The target is the antitoxin VbhA domain-containing protein from Mobiluncus.

Target sequence: MALELEKIFPDLFTGMTTEEIQRENDLWANQWLEGWQPDREQVKLGLMRRHGELTMDEFIKAVVKDAEEKYS

Starting minibinder sequence: SKREEHEEFLKEFKERVDEIIDGEISSLRFDGEKGELRLEVRDNILYVVLIKKNGEERKKLYELRVSKSVLKRNREKRINIMFFIAAKYYMLN

A model of the two together, with the target as the first chain:
């Protein structure tokens, strides 16, 4: 089964090419097949970092905030 | 603050994962009261296991198997895999 994040979260992939979308799906595919499914915020944060919208420090802070909101 | 402590954990975790990928160590284990995170390299495969503890009961929440060579070449895949898993481990404890 192929992961198709652009069908699950279409707004996050607006303006991306087919090749870019496939690359993003491939990035998450190992986690999905092993029983961890990324949610919307995780995909969004990953895209923001890939596109240069977040520095590594900003990404770490966002990951911490996301975890606090989901698991506190 | 708790957020600052969590952020520092993720920074240190990244350094320890870099040691695994570089071959300086072959395993890494964080063992908390309510959760355990294990990383181990066997035959060029990195195994990442997250376990939830309820007293003496253990439940594997997650097991990822990925080529160490792939992670060494692909920084983006390495980052995605490691930070979200580690953050979940931290919050379990």
């Amino acid at each position: 089964m192929a992961l198709e994040l652009e069908k699950i979260f279409p707004d996050l992939f607006t303006g991306m090419t087919t090749e870019e979308i496939q690359r993003e799906n491939d990035l998450w595919a190992n986690q999905w097949l092993e029983g961890w499914q990324p949610d919307r915020e995780q995909v969004k944060l990953g895209l923001m970092r890939r596109h240069g919208e977040l520095t590594m420090d900003e990404f770490i802070k966002a990951v911490v905030k996301d975890a606090e909101e989901k698991y506190s | 603050s708790k957020r600052e402590e969590h952020e520092e954990f993720l920074k240190e975790f990244k350094e320890r994962v870099d040691e695994i990928i570089d071959g300086e160590i072959s395993s890494l284990r964080f063992d908390g009261e309510k959760g355990e995170l294990r990383l181990e390299v066997r035959d060029n495969i990195l195994y990442v296991v997250l376990i939830k503890k309820n007293g003496e009961e253990r439940k594997k929440l997650y097991e990822l198997r990925v080529s160490k060579s792939v992670l060494k070449r692909n920084r983006e895949k390495r980052i995605n895999i490691m930070f979200f898993i580690a953050a979940k481990y931290y919050m379990l404890n």

All structures and binding outcomes here are computed predictions, not laboratory measurements.

Round 1 makes two replacements in the starting binder, p.Tyr62Thr and p.Phe83Leu. Tyr62, on strand 4, rests against target Trp36, while Phe83, on helix 3, meets target Met56, Phe59 and Ile60. The predicted interface is far better than that of the start, and this variant becomes the template for further replacements. Thr62 still touches target Trp36, and Leu83 keeps only target Phe59. Smaller side chains may let the binder settle more comfortably, though neither replacement can be credited alone.

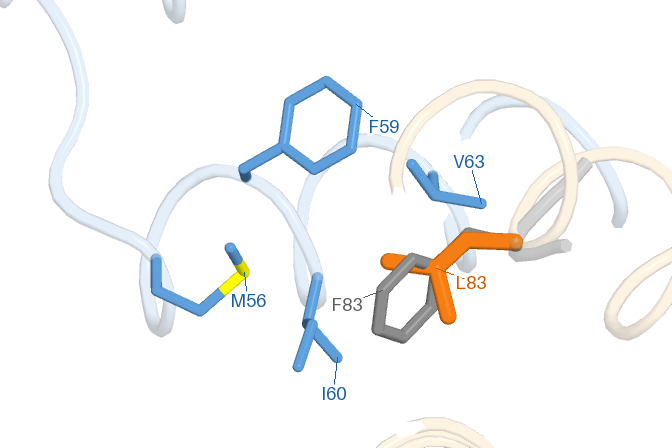
p.Phe83Leu, with the old side chain in gray, the new in orange, and target Met56, Phe59, Ile60 and Val63 in blue. Only one of the repeated predictions is pictured each time, with dashes for its possible hydrogen bonds; the description keeps to bonds found in a majority of the models.

Round 2 alters helix 1 with p.His6Leu and p.Lys14Met. In the template, His6 touches target Val64 and Lys14 touches target Met56. This form is predicted to grip the target less tightly, so the template stays. Leu6 keeps the valine contact, but Met14 finds no lasting partner. Both positions may lie at the rim of the interface, where polar side chains are often better suited.

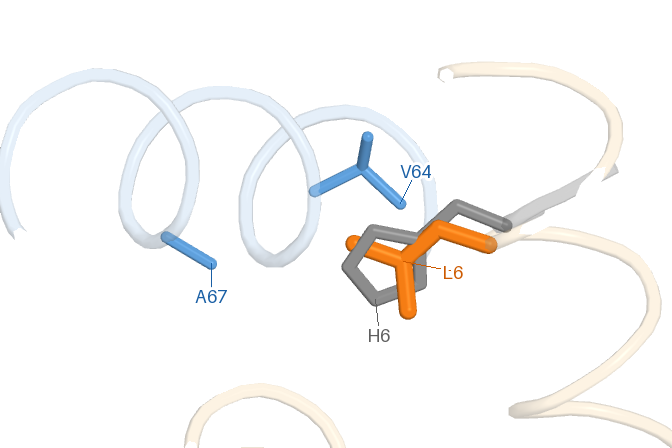
p.His6Leu beside target Val64 and Ala67.

Round 3 combines p.Thr62Tyr with p.Ala87Leu. Thr62 lies against target Trp36, and Ala87, on helix 3, only grazes target Val63 and Ala67. The bottom line is far poorer predicted binding. The binder shifts, with Tyr62 against target Glu34 and Trp36 and Leu87 against target Val63. Added bulk at either site plausibly disturbs a close fit.

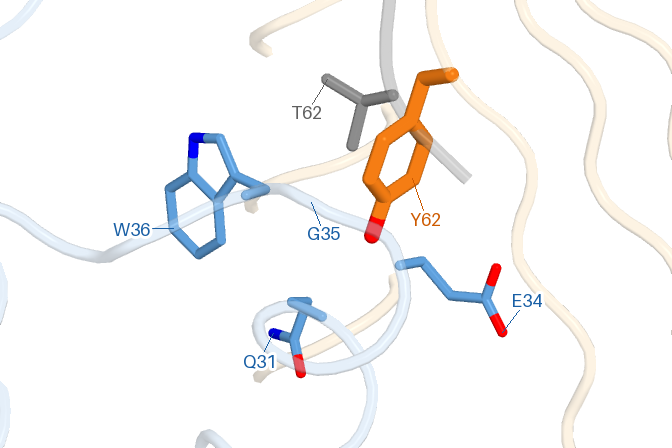
p.Thr62Tyr beside target Gln31, Glu34, Gly35 and Trp36.

Round 4 tries p.Ile85Val and p.Met91Glu on helix 3. Ile85 contacts target Trp36, and Met91 nestles among target Ala67, Glu68, Tyr71 and Ser72. With these replacements, the binder is expected to bind far more loosely. No reliable bound arrangement emerges, so new contacts cannot be assigned. Glutamate might be repelled by target Glu68, and valine offers the tryptophan less surface.

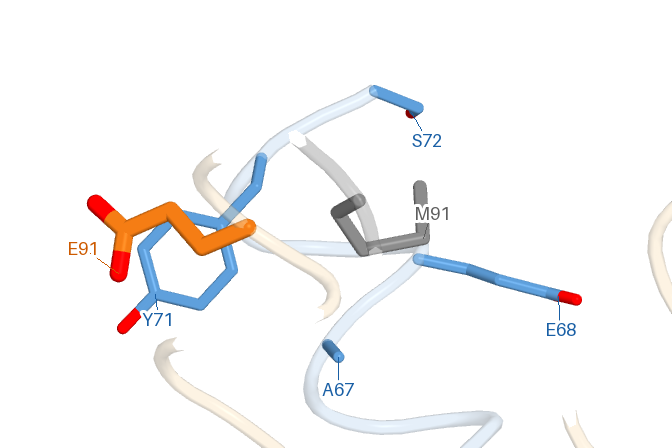
p.Met91Glu laid onto the template's pose, with target Ala67, Glu68, Tyr71 and Ser72.

Round 5 brings p.Arg78Trp and p.Phe84Asn, also on helix 3. Arg78 leans on target Leu27 and hydrogen-bonds to its backbone and to target Gln31. Phe84 sits among target Trp36, Gln42, Leu45, Phe59 and Val63. Here, predicted binding suffers. Trp78 retains the leucine contact without the hydrogen bonds, and Asn84 reaches only target Gln42 and Val63. A small amide probably fills this largely hydrophobic pocket poorly.

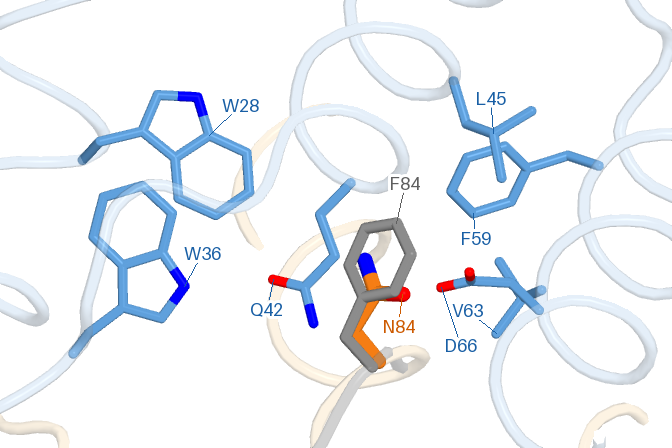
p.Phe84Asn amid target Trp28, Trp36, Gln42, Leu45, Phe59 and Val63.

Round 6 pairs p.Arg78Ile with p.Ile85Val. Arg78 engages target Leu27 and Gln31, and Ile85 meets target Trp36. The binder's modelled hold on the target is far weaker. It docks differently, placing Ile78 at target Tyr71 and Val85 at target Ile60. Both new residues are beta-branched and shorter than those they replace, which may undermine helix 3 or its original seating.

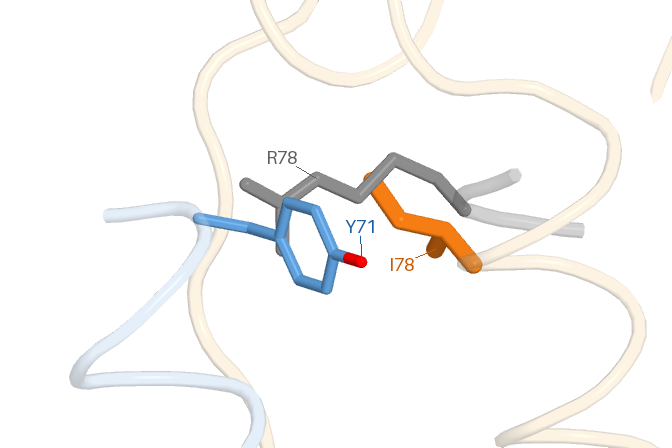
p.Arg78Ile near target Tyr71, with the old binder laid onto the new pose.

Round 7 tests p.Lys77Leu and p.Met91Lys. Lys77, on helix 3, touches target Leu27 and the similarly charged Arg50, while Met91 contacts target Ala67, Glu68, Tyr71 and Ser72. The predicted interface is about as good as that of the template, which is retained. Leu77 keeps both partners, and Lys91 keeps target Ala67 and Tyr71. Lysine's long hydrocarbon stem can apparently do some of methionine's packing.

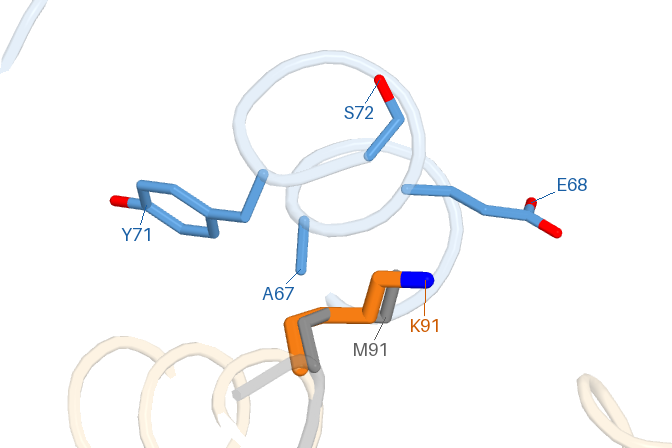
p.Met91Lys beside target Ala67, Glu68, Tyr71 and Ser72.

Round 8 introduces p.Leu64Tyr and p.Lys88Ile. Leu64, on strand 4, touches target Gln31 and Leu33, and Lys88, on helix 3, lies against target Tyr71. This form is computed to grip far less tightly. The binder moves, leaving Tyr64 without a stable contact and Ile88 against target Phe59 and Ile60. The ring may fit poorly, or the isoleucine may favor another hydrophobic patch.

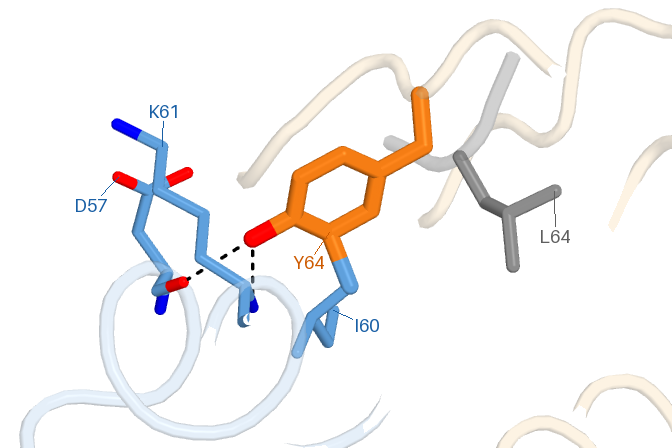
p.Leu64Tyr with target Asp57, Ile60 and Lys61, the old binder laid onto the new pose.

Round 9 makes p.Ile85Phe and p.Ala87Leu. Ile85 rests on target Trp36, and Ala87 skims target Val63 and Ala67. The upshot is far poorer predicted binding. Phe85 and Leu87 press against those same partners, but the binder shifts and its Leu10 loses target Val63 and Val64. Both variants carrying Leu87 shift and fare badly, suggesting limited room there, although neither isolates that replacement.

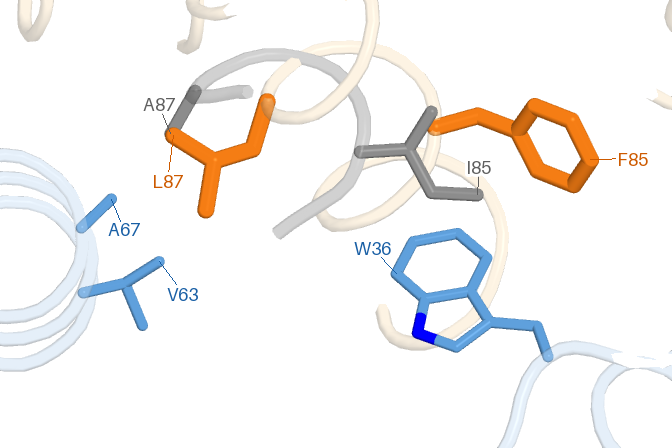
p.Ala87Leu and p.Ile85Phe beside target Trp36, Val63 and Ala67.

Round 10 returns to helix 1 with p.Glu7Asp and p.Lys14Arg. Glu7 lies along target Ile60, Lys61 and Val64, and Lys14 meets target Met56. Once both are in place, the binder is predicted to bind far more loosely. Its position on the target becomes uncertain. Since both charges are preserved, side-chain shape or aspartate's lower tendency to form helices may be responsible.

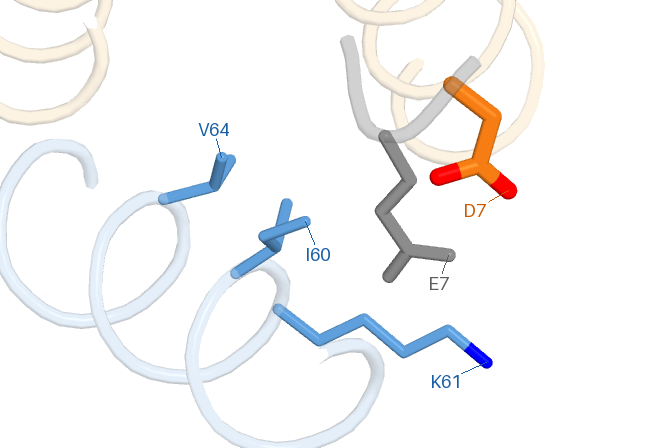
p.Glu7Asp beside target Ile60, Lys61 and Val64.

Round 11 joins p.Leu61Glu to p.Lys88Gln. Leu61, on strand 4, just brushes target Glu34 and Gly35, and Lys88 contacts target Tyr71. Predicted binding suffers greatly. The model settles on no dependable placement, so contacts cannot explain the result. One possibility is that the new carboxylate is repelled by target Glu34 or destabilizes the binder's own fold.

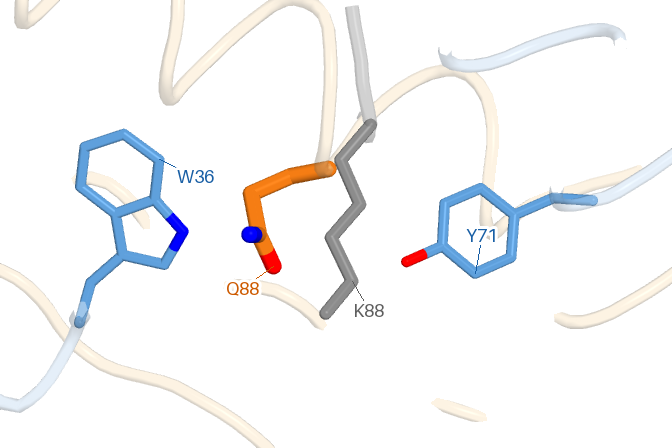
p.Lys88Gln beside target Trp36 and Tyr71.

Round 12 applies p.Glu63Asp and p.Lys77Glu. Glu63, on strand 4, shares a backbone hydrogen bond with target Glu34 despite their like charges, and Lys77 adjoins target Leu27 and Arg50. The binder's predicted hold is essentially unchanged, and the template stays. Asp63 scarcely reaches target Glu34, while Glu77 keeps only target Leu27. Relief of charge repulsion may offset the lost hydrogen bond.

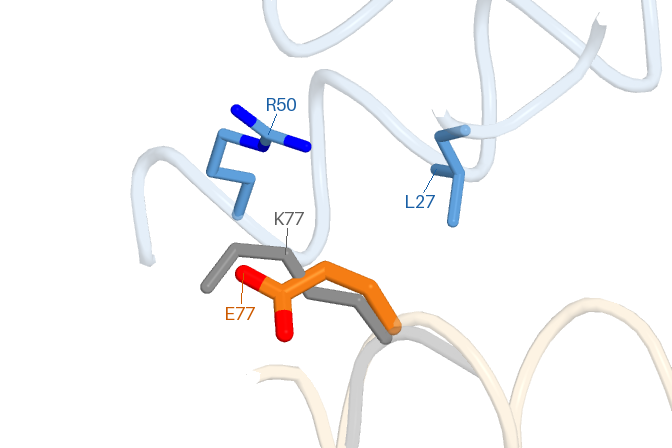
p.Lys77Glu beside target Leu27 and Arg50.

Round 13 combines p.Arg78Ile with p.Lys88Arg. Arg78 hydrogen-bonds to target Leu27 and Gln31, and Lys88 rests on target Tyr71. The predicted interface is worse than that of the template. The binder adopts another orientation, with Ile78 at target Tyr71 and Arg88 touching target Leu27 and Trp28 and forming a salt bridge to target Glu24. Both Ile78 variants dock differently, hinting that isoleucine here disfavors the original arrangement.

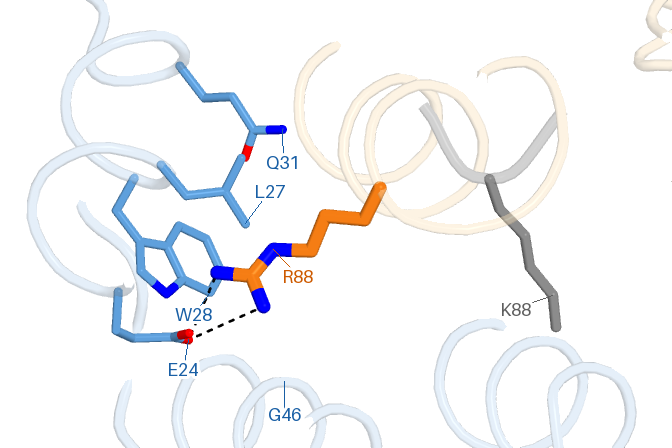
p.Lys88Arg near target Glu24, Leu27 and Trp28, with the old binder laid onto the new pose.

Round 14 tries p.Lys14Met and p.Arg78Lys. Lys14 touches target Met56, and Arg78 engages target Leu27 and Gln31. This form is expected to grip about as tightly, and the template is kept. Neither new residue maintains contact with the target, so the old contacts appear dispensable. That casts suspicion on Leu6 in round 2 and Asn84 in round 5, without proving either responsible.

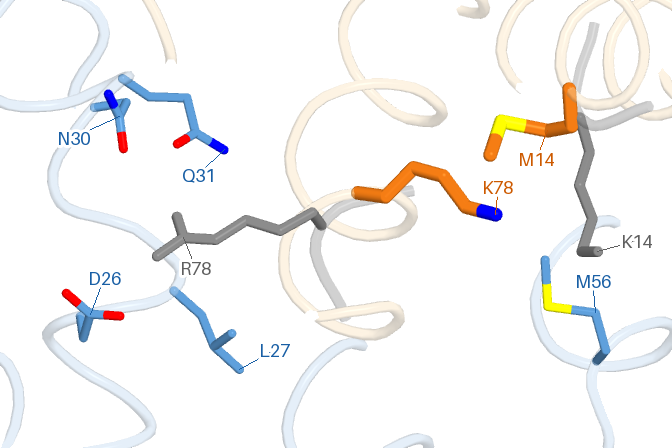
p.Arg78Lys and p.Lys14Met with target Asp26, Leu27, Asn30, Gln31 and Met56.

Round 15 places p.His6Lys and p.Lys11Trp on helix 1. His6 contacts target Val64, and Lys11 forms a salt bridge with target Asp57. The net result is far poorer predicted binding. Lys6 adds a salt bridge to target Glu68, and Trp11 spreads over target Met56, Asp57 and Ile60. However, the binder shifts, and its Lys60 and Glu63 lose their bonds to target Glu34. Local gains seem to come at the expense of overall fit.

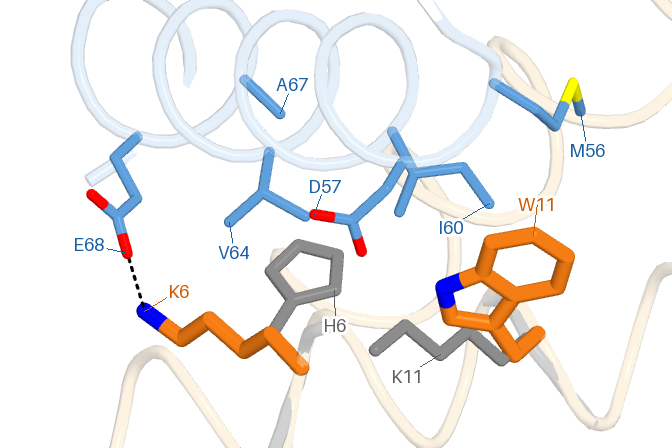
p.Lys11Trp and p.His6Lys with target Met56, Asp57, Ile60, Val64 and Glu68.

Round 16 tests p.Glu63Arg and p.Phe84Ser. Glu63 bonds through its backbone to target Glu34, and Phe84 occupies the pocket that includes target Trp36, Leu45 and Phe59. So altered, the binder is modelled to bind far more loosely. Arg63 makes only glancing contact with target Glu34, and Ser84 hydrogen-bonds to target Gln31. As in round 5, lost aromatic packing is a likely contributor.

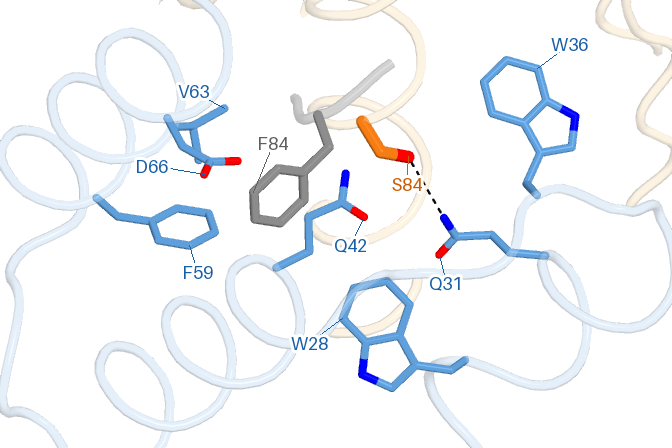
p.Phe84Ser amid target Trp28, Gln31, Trp36, Gln42, Phe59 and Val63.

Round 17 pairs p.Lys77Glu with p.Ile81Leu on helix 3. Lys77 adjoins target Leu27 and Arg50, and Ile81 touches target Leu27, Trp28, Gln31 and Trp36. Predicted binding improves, and the variant becomes the template. Glu77 forms a salt bridge with target Arg50, while Leu81 releases target Gln31 and keeps its hydrophobic partners. Turning repulsion into attraction probably helps, but Glu77 brings no net gain in round 12, so the leucine may matter too.

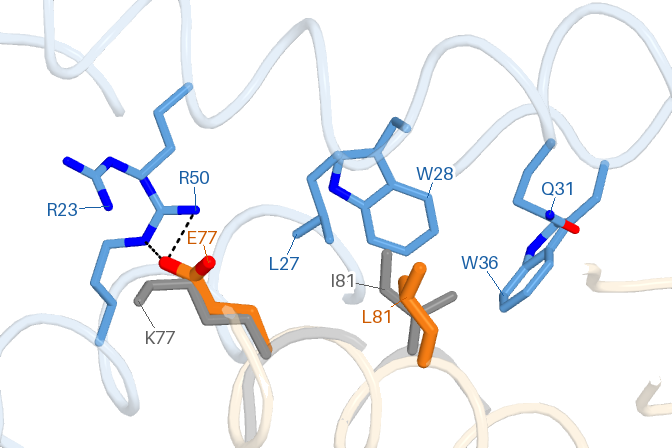
p.Ile81Leu and p.Lys77Glu with target Leu27, Trp28, Gln31, Trp36 and Arg50.

The best design overall is the round 17 variant, which carries p.Tyr62Thr, p.Lys77Glu, p.Ile81Leu and p.Phe83Leu. It is predicted to bind far better than the start, with a confidently modelled interface.

Final sequence: SKREEHEEFLKEFKERVDEIIDGEISSLRFDGEKGELRLEVRDNILYVVLIKKNGEERKKLTELRVSKSVLKRNREERINLMLFIAAKYYMLN

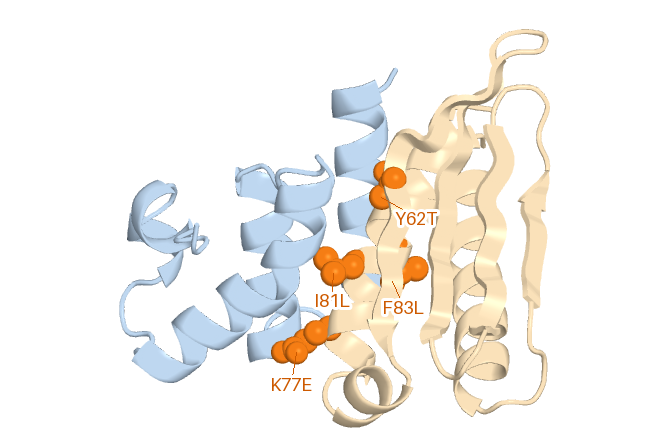
The whole final complex, with the target in pale blue, the binder in pale orange and side chains that differ from the start as orange spheres.

The predictions favor a binder whose helix 3 presents a closely fitted hydrophobic face. At its center, aromatic Phe84 sits among target Trp28, Trp36, Gln42, Leu45, Phe59 and Val63. Around it, the favored binder residues are medium-sized and aliphatic at Leu81, Leu83 and Ile85, and small at Ala87 and at Thr62 on the nearby strand. Long, flexible side chains at binder positions 88 and 91 cover target Tyr71. From helix 1, binder His6, Glu7 and Leu10 line the target helix between Ile60 and Val64.

At the edges, the predictions favor complementary charges. Binder Glu76 and Glu77 pair with target Arg49 and Arg50, and binder Arg3, Lys11 and Arg65 pair with target Glu68, Asp57 and Glu34, respectively. Binder position 78 appears to accept either arginine or lysine.

Because replacements come in pairs, the cautions remain inferences. In the binder, the predictions argue against small polar residues at 84, bulk at 87, isoleucine at 78, valine at 85, acidic residues at 61 or 91, and a shortened side chain at 7. They also argue against large rings at 11, 64 or 85, each of which accompanies a displaced binder and much weaker predicted binding.